The target is the large ribosomal subunit protein bL25 from Clostridium: MEQLTLNKRINNAAHSARRKRREGKIPGVVYGKKLGSLMFEIGAMELDKELSITGEHGVVNFDLNGYNGTAIIKDIQKDPVTHKVMHIDLEEINRNGNIEAEVPIKFEGKEFLSTKGIVLQAQKNSVKVSCKPEDLPKSIEVDVSKAKIGSVYKLSDLEVGSEISIVDDLKTVFASVSIQQFEPGEDEEESQS

The starting design is a 63-residue minibinder: DEYELLKAFYEFLKRNVKEEDRELIDEIEYLLSIPGASKSALRHIKYNKELHEYYREFLKEIQ

Predicted structure:
């Protein structure tokens, strides 16, 4: 896995007007206590390759005009029509220490809830964790296939390795199961009951 | 709400920015044009010394 090559954007009149004209380049911001906040650009193909490997919430190494660092992907903005990345936000981290990052929660087995006339309502789609950069997972999976009406999922219910600490309040509810509010196609399920 | 705050700051910045800092207007304008980038813009303002100073003055004006 290679370093991302970031190029510092030169401050001139072309920056704002030409951002959309720099085909094949994605603008971004990297920020941290030492860096402050620096605008950069990166090759779109290079970024797409890294995102396919690391995920949109992962840790990346970077080289910014000779400055080498490690960052977590804090945010990615995409064009709603083309789905191309338009902007990326990186937060520099200490690679030898723990980091705090938002990790997506993926619900497995949601399709089984529909057949029971119930729905999962997610109050949080991610959780803040603390771990070393190399231990950061792409996602935390939660099996909800056996959930029943009234089931409540708290952050304490998440299964993470001992190397990962949940930073958010463990009593926080991130999902619950309730009756589907309205069912436009329910006739179909009926005949065998 | 974050978007509306950022828009108001952008207008403040257009009225008040010094000539040497005019490119900061373009930075904020660009982030305003990207759906969902308001939190990123506020973080940029927080960590960028010049923008942060303007932002503090902006807050005085709106209060």

The site lies mainly on the target's strands, where nonpolar P27, V29, M39 and M86 are accompanied by Y31, S37, Q77, H87 and the charged K74, D75 and D89. Helix residues such as A17 and loop residues such as N12 also contribute. All structures here are computed, and every effect on binding is a judgment drawn from a modelled interface, with nothing measured. Each step mutates the working design, the best sequence up to that point.

Step 1 makes I34->V in a binder loop. The starting design cannot be placed reliably on the target, so I34 has no assignable contacts. Predicted binding is essentially unchanged. Trimming one carbon from this side chain leaves the placement unresolved, and the mutation is not kept.

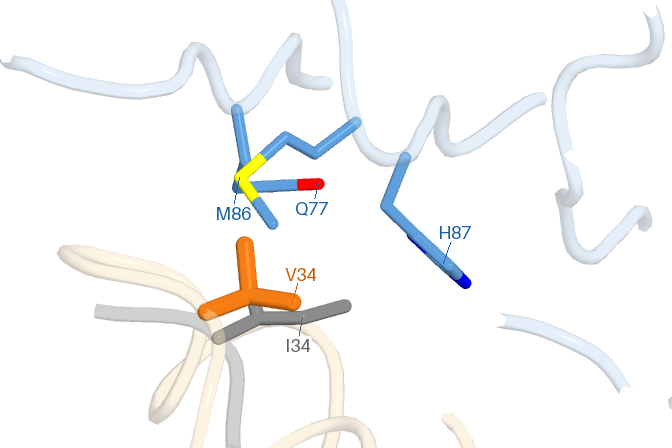
Binder I34->V with target Q77, M86 and H87, showing the old side chain in gray, the new one in orange and target residues in blue. Each close-up shows one of several predicted models, with close polar atoms joined by dashes; the discussion ignores those that don't recur across predictions.

Step 2 applies E23->G + E27->K to two glutamates of binder helix 2, neither with a defined partner. The pair underperforms in silico and is dropped. No dependable pose emerges. Glycine may destabilize the helix, or the charge reversal may be unfavorable, but the two effects cannot be separated.

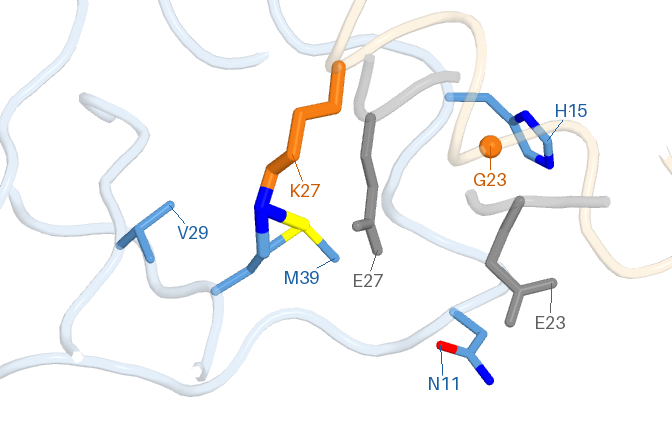
Binder E23->G + E27->K with target N11, H15, V29 and M39.

Step 3, D26->R + E27->D, alters adjacent acidic residues of the same helix, again without known contacts. The variant performs about as well as the working design in silico, which stays as it is. In the new model, binder R26 rests against target N11 and binder D27 against target M39, but these contacts bring no evident advantage.

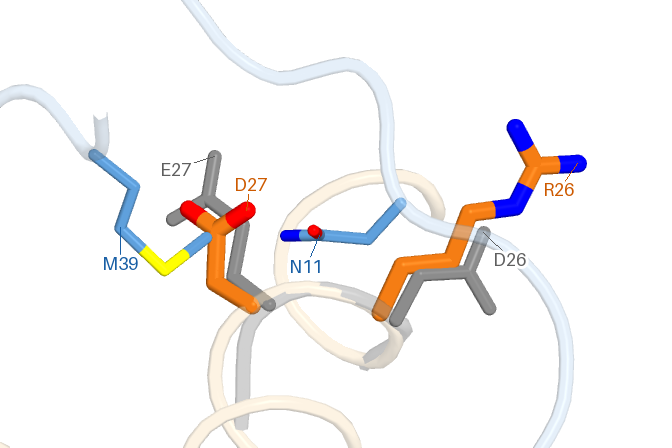
Binder D26->R + E27->D with target N11 and M39, the old binder superimposed on the new pose.

Step 4 combines D26->T + Y47->V, in binder helices 2 and 3, where no contacts are yet established. This is predicted to weaken binding and is discarded. The variant's position remains uncertain, so contacts offer no explanation. Both new residues are beta-branched, a shape that helices tend to accommodate poorly.

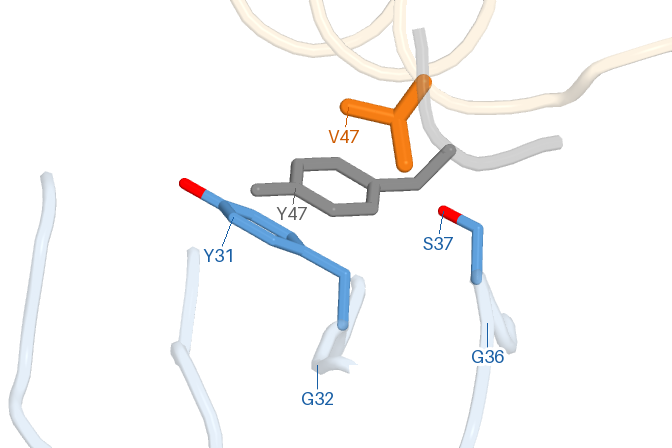
Binder Y47->V with target Y31, G32, G36 and S37.

Step 5 introduces E23->D + A37->V, in binder helix 2 and the following loop, at residues with no identifiable partners. The prediction hardly moves. A shorter acid and a bulkier loop residue still give no settled pose, and neither is retained.

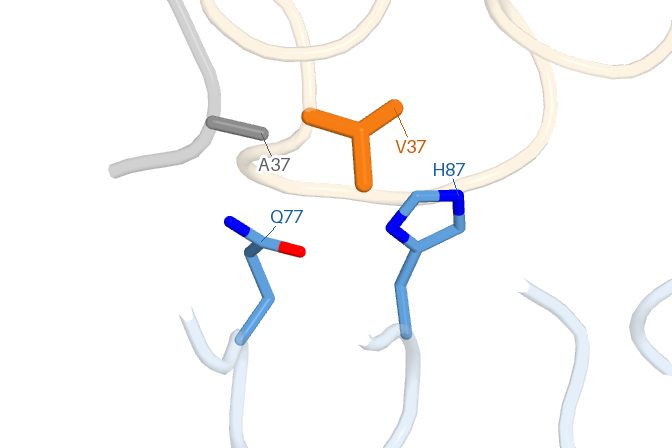
Binder A37->V with target Q77 and H87.

Step 6 makes E23->D alone, on the same unplaced binder. It is neutral in silico and is not adopted. The mutation preserves the negative charge and leaves the docking as uncertain as before.

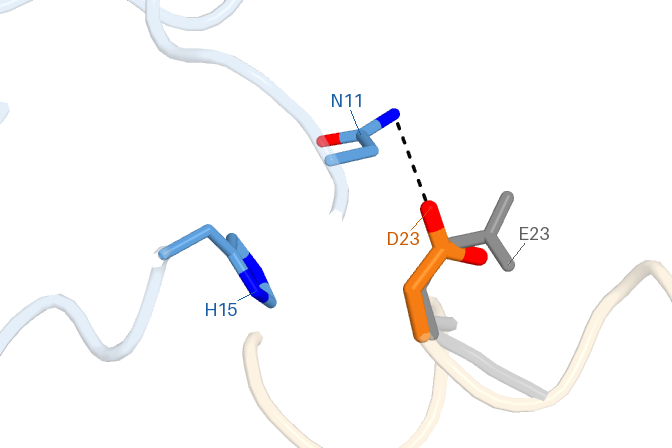
Binder E23->D with target N11 and H15.

Step 7, E27->M, replaces a helix 2 glutamate of undetermined contacts with a flexible nonpolar residue. Predicted binding stays level, and the starting sequence remains the working design. Binder M27 lies against target M39, a chemically reasonable pairing that apparently adds little here.

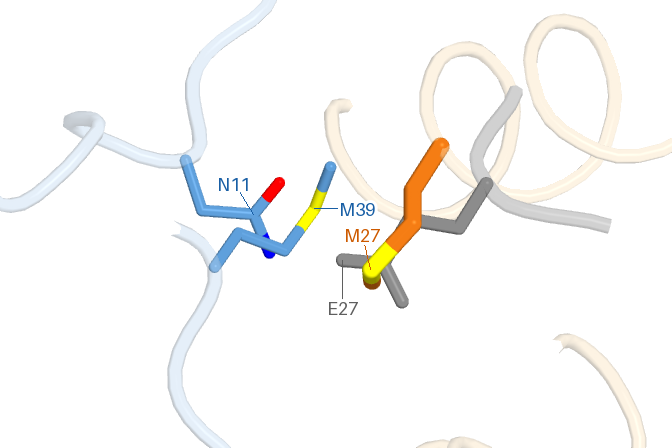
Binder E27->M with target N11 and M39.

Step 8 makes R56->Q in binder helix 4, where the arginine has no assigned partner. The variant outperforms in silico and becomes the working design. The binder now has a definable pose, yet Q56 makes no persistent contact with the target. The benefit is presumably indirect, perhaps through the binder's charge or fold.

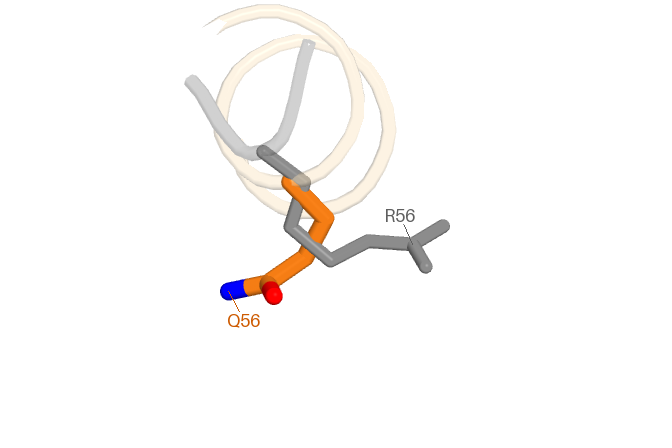
Binder R56->Q, with no target residue near enough to draw.

Step 9 places L5->E in binder helix 1, at a leucine that does not consistently touch the target. Binding is predicted to weaken, so leucine stays. The variant loses its reliable placement, possibly because a charge here disturbs packing among the binder's own helices.

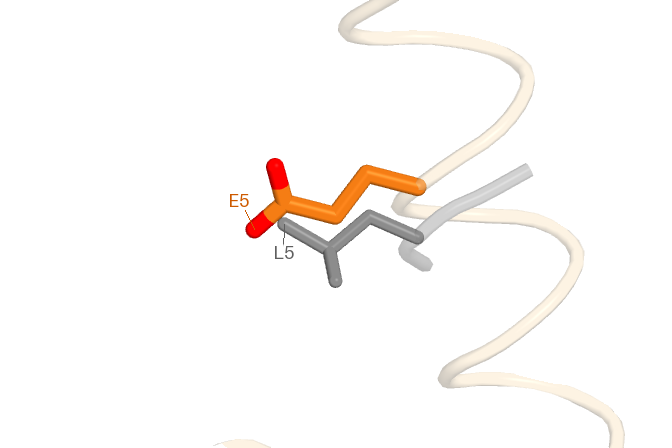
Binder L5->E, with no target residue within drawing range.

Step 10 is Y30->H + A37->L. Binder Y30, on helix 2, nestles among target A14, A17, P27, M39 and H87 and hydrogen-bonds to H87, while binder A37 touches target Q77. The double mutant underperforms in silico and is set aside. Its pose is no longer well defined. Histidine may fill the tyrosine's space poorly, or leucine may crowd the loop.

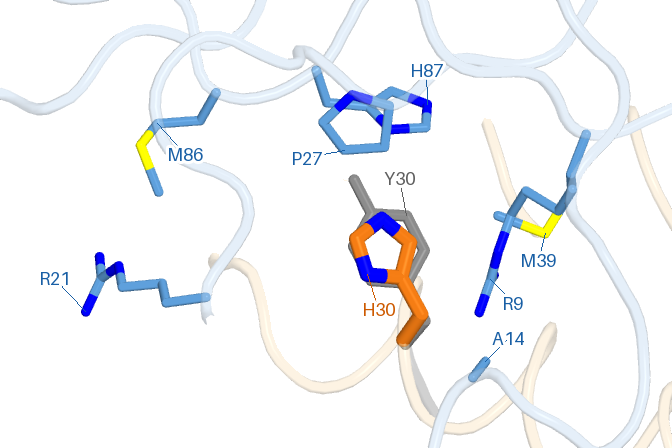
Binder Y30->H with target residues including A14, P27, M39 and H87.

Step 11, E27->N, changes a binder glutamate that hydrogen-bonds to target N12 and lies against both N12 and M39. The computed result is weaker binding, and glutamate is retained. Binder N27 keeps only the M39 contact. Binder L31 gains a contact with target H87, but binder Y30 loses its hydrogen bond to H87 and its contact with target A14. The shorter side chain probably cannot reach N12, letting the helix shift. Aspartate (alongside D26->R) and methionine may have been tolerated earlier because the starting design had no settled interaction to lose.

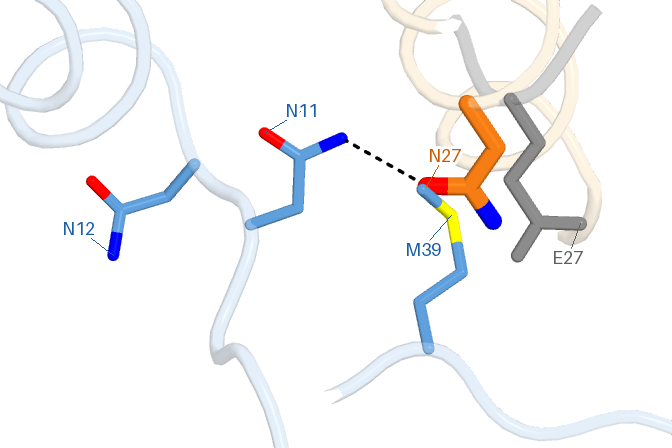
Binder E27->N with target N11, N12 and M39.

Step 12 makes L31->Y in binder helix 2, where leucine touches target M39. Tyrosine underperforms in silico and is rejected. The binder can no longer be positioned with confidence. One possible cause is the cost of burying a hydroxyl group against a largely nonpolar patch.

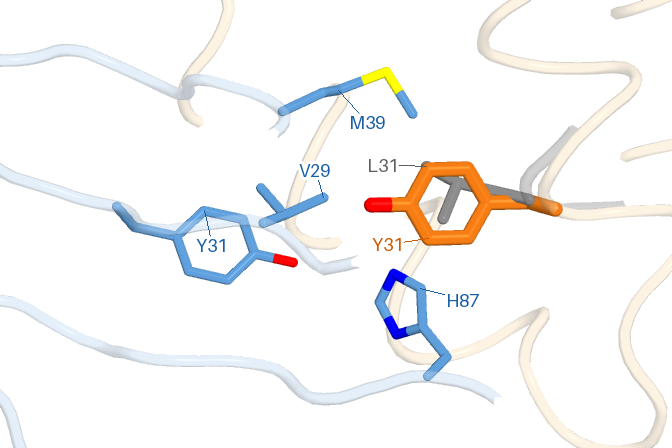
Binder L31->Y with the target's V29, Y31, M39 and H87.

Step 13 makes L31->F at the same leucine, whose only target partner is M39. This is predicted to strengthen binding greatly, and it joins R56->Q in the working design. Binder F31 spans target V29, M39 and H87. Binder I34 also gains a contact with H87, while binder Y30 gives up target A14. An aromatic ring seems to cover this patch more fully than leucine, and the contrast with tyrosine points to the hydroxyl as the liability in step 12.

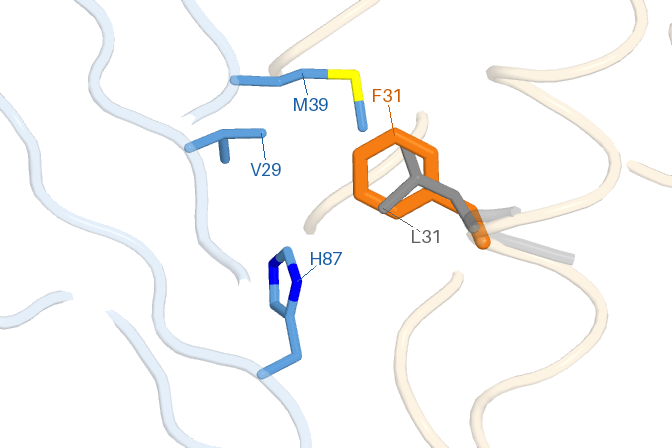
Binder L31->F with target V29, M39 and H87.

Step 14 combines Y30->N + I34->V. Binder Y30 contacts target A17, P27, M39 and H87, with its hydrogen bond to H87 intact, and binder I34 leans on target Q77 and H87. The pair underperforms by a wide margin in silico and is not carried forward. No trustworthy pose survives. Loss of the large tyrosine ring is a plausible cause, in line with step 10, although neither step isolates it.

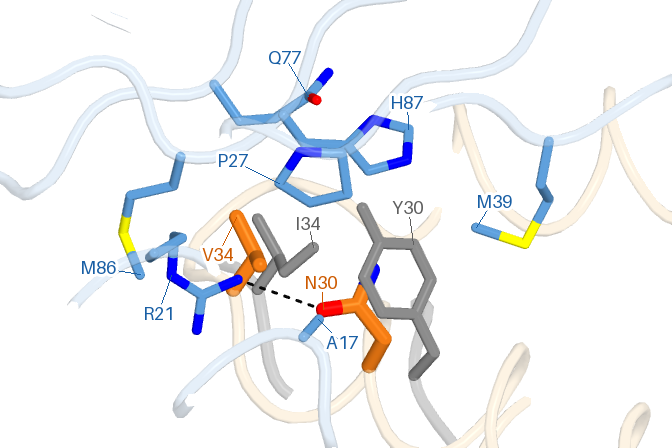
Binder Y30->N + I34->V with target residues including A17, P27, M39, Q77 and H87.

Step 15, I34->Y, enlarges the binder loop residue that meets target Q77 and H87. Weaker binding is predicted, and the working design is unchanged. Binder Y34 keeps both partners and adds a hydrogen bond to H87. Elsewhere, however, binder D26 leaves target A13, binder E27 loses its hydrogen bond to target N12, and binder A37 leaves target Q77. The bulky ring appears to gain a local interaction at the expense of the wider fit.

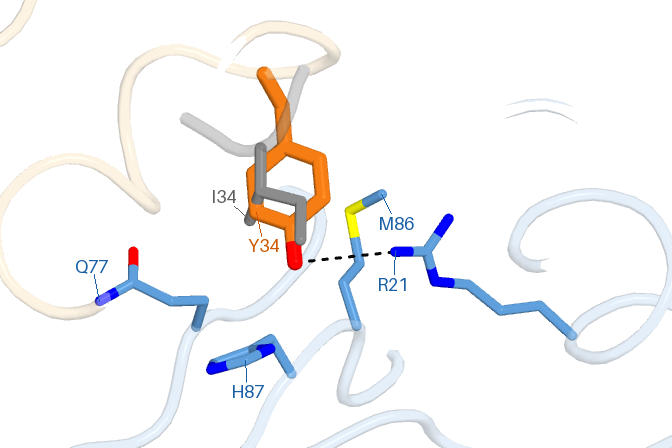
Binder I34->Y with target R21, Q77, M86 and H87.

Step 16 applies I34->V + N48->H to two binder loop positions. I34 contacts target Q77 and H87, whereas N48 only grazes target S37. The combination outperforms in silico, and both mutations are kept. Binder V34 retains Q77 but not H87, binder H48 still just brushes S37, and binder H44 gains a contact with target V29. A small repositioning of helix 3 could be responsible. Neither mutation can take the credit, since valine was tested alone only in the unplaced starting design and histidine never was.

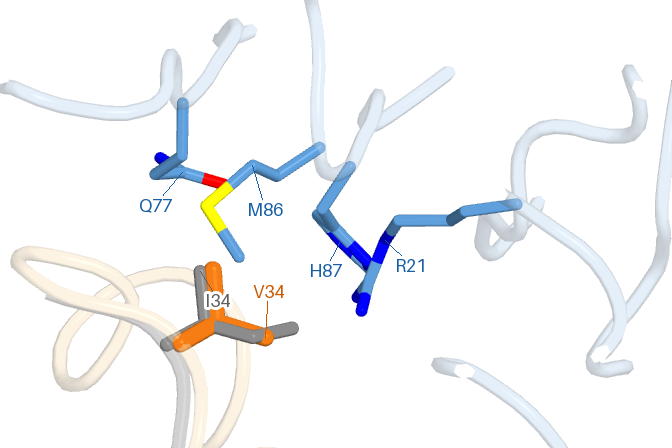
Binder I34->V with target R21, Q77, M86 and H87.

The best design overall carries L31->F + I34->V + N48->H + R56->Q, has a confidently predicted interface and far outperforms the start in silico: DEYELLKAFYEFLKRNVKEEDRELIDEIEYFLSVPGASKSALRHIKYHKELHEYYQEFLKEIQ

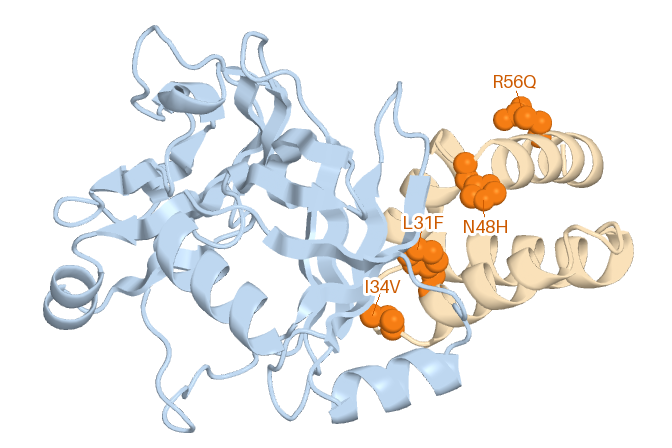
The final complex, with the target in pale blue, the binder in pale orange and side chains that differ from the start as orange spheres.

Against this target, the predictions favor two aromatic residues on binder helix 2. Tyrosine at position 30 covers target A17, P27 and M39 and hydrogen-bonds to H87, while phenylalanine at 31 presents a nonpolar ring to target M39 and H87. Beside them, a glutamate at 27 is long enough to hydrogen-bond to target N12, and binder D26 touches target A13. In the binder loop, compact nonpolar residues fit, with V34 and A37 against target Q77 and P35 against target M86.

Binder helix 3 supplies the rest of the modelled interface, though none of its residues was varied alone. Its S40 hydrogen-bonds to target D89, and its R43 forms salt bridges with target D75 and D89. Binder H44 lies on target V29 and M39 and hydrogen-bonds to S37, while binder Y47 covers target Y31, G32, K33, G36 and S37. Away from the interface, the predictions prefer glutamine to arginine at binder position 56 and leucine to glutamate at 5. They disfavor tyrosine at binder positions 31 and 34, asparagine at 27, and the tested combinations that replace Y30 or Y47 with smaller residues.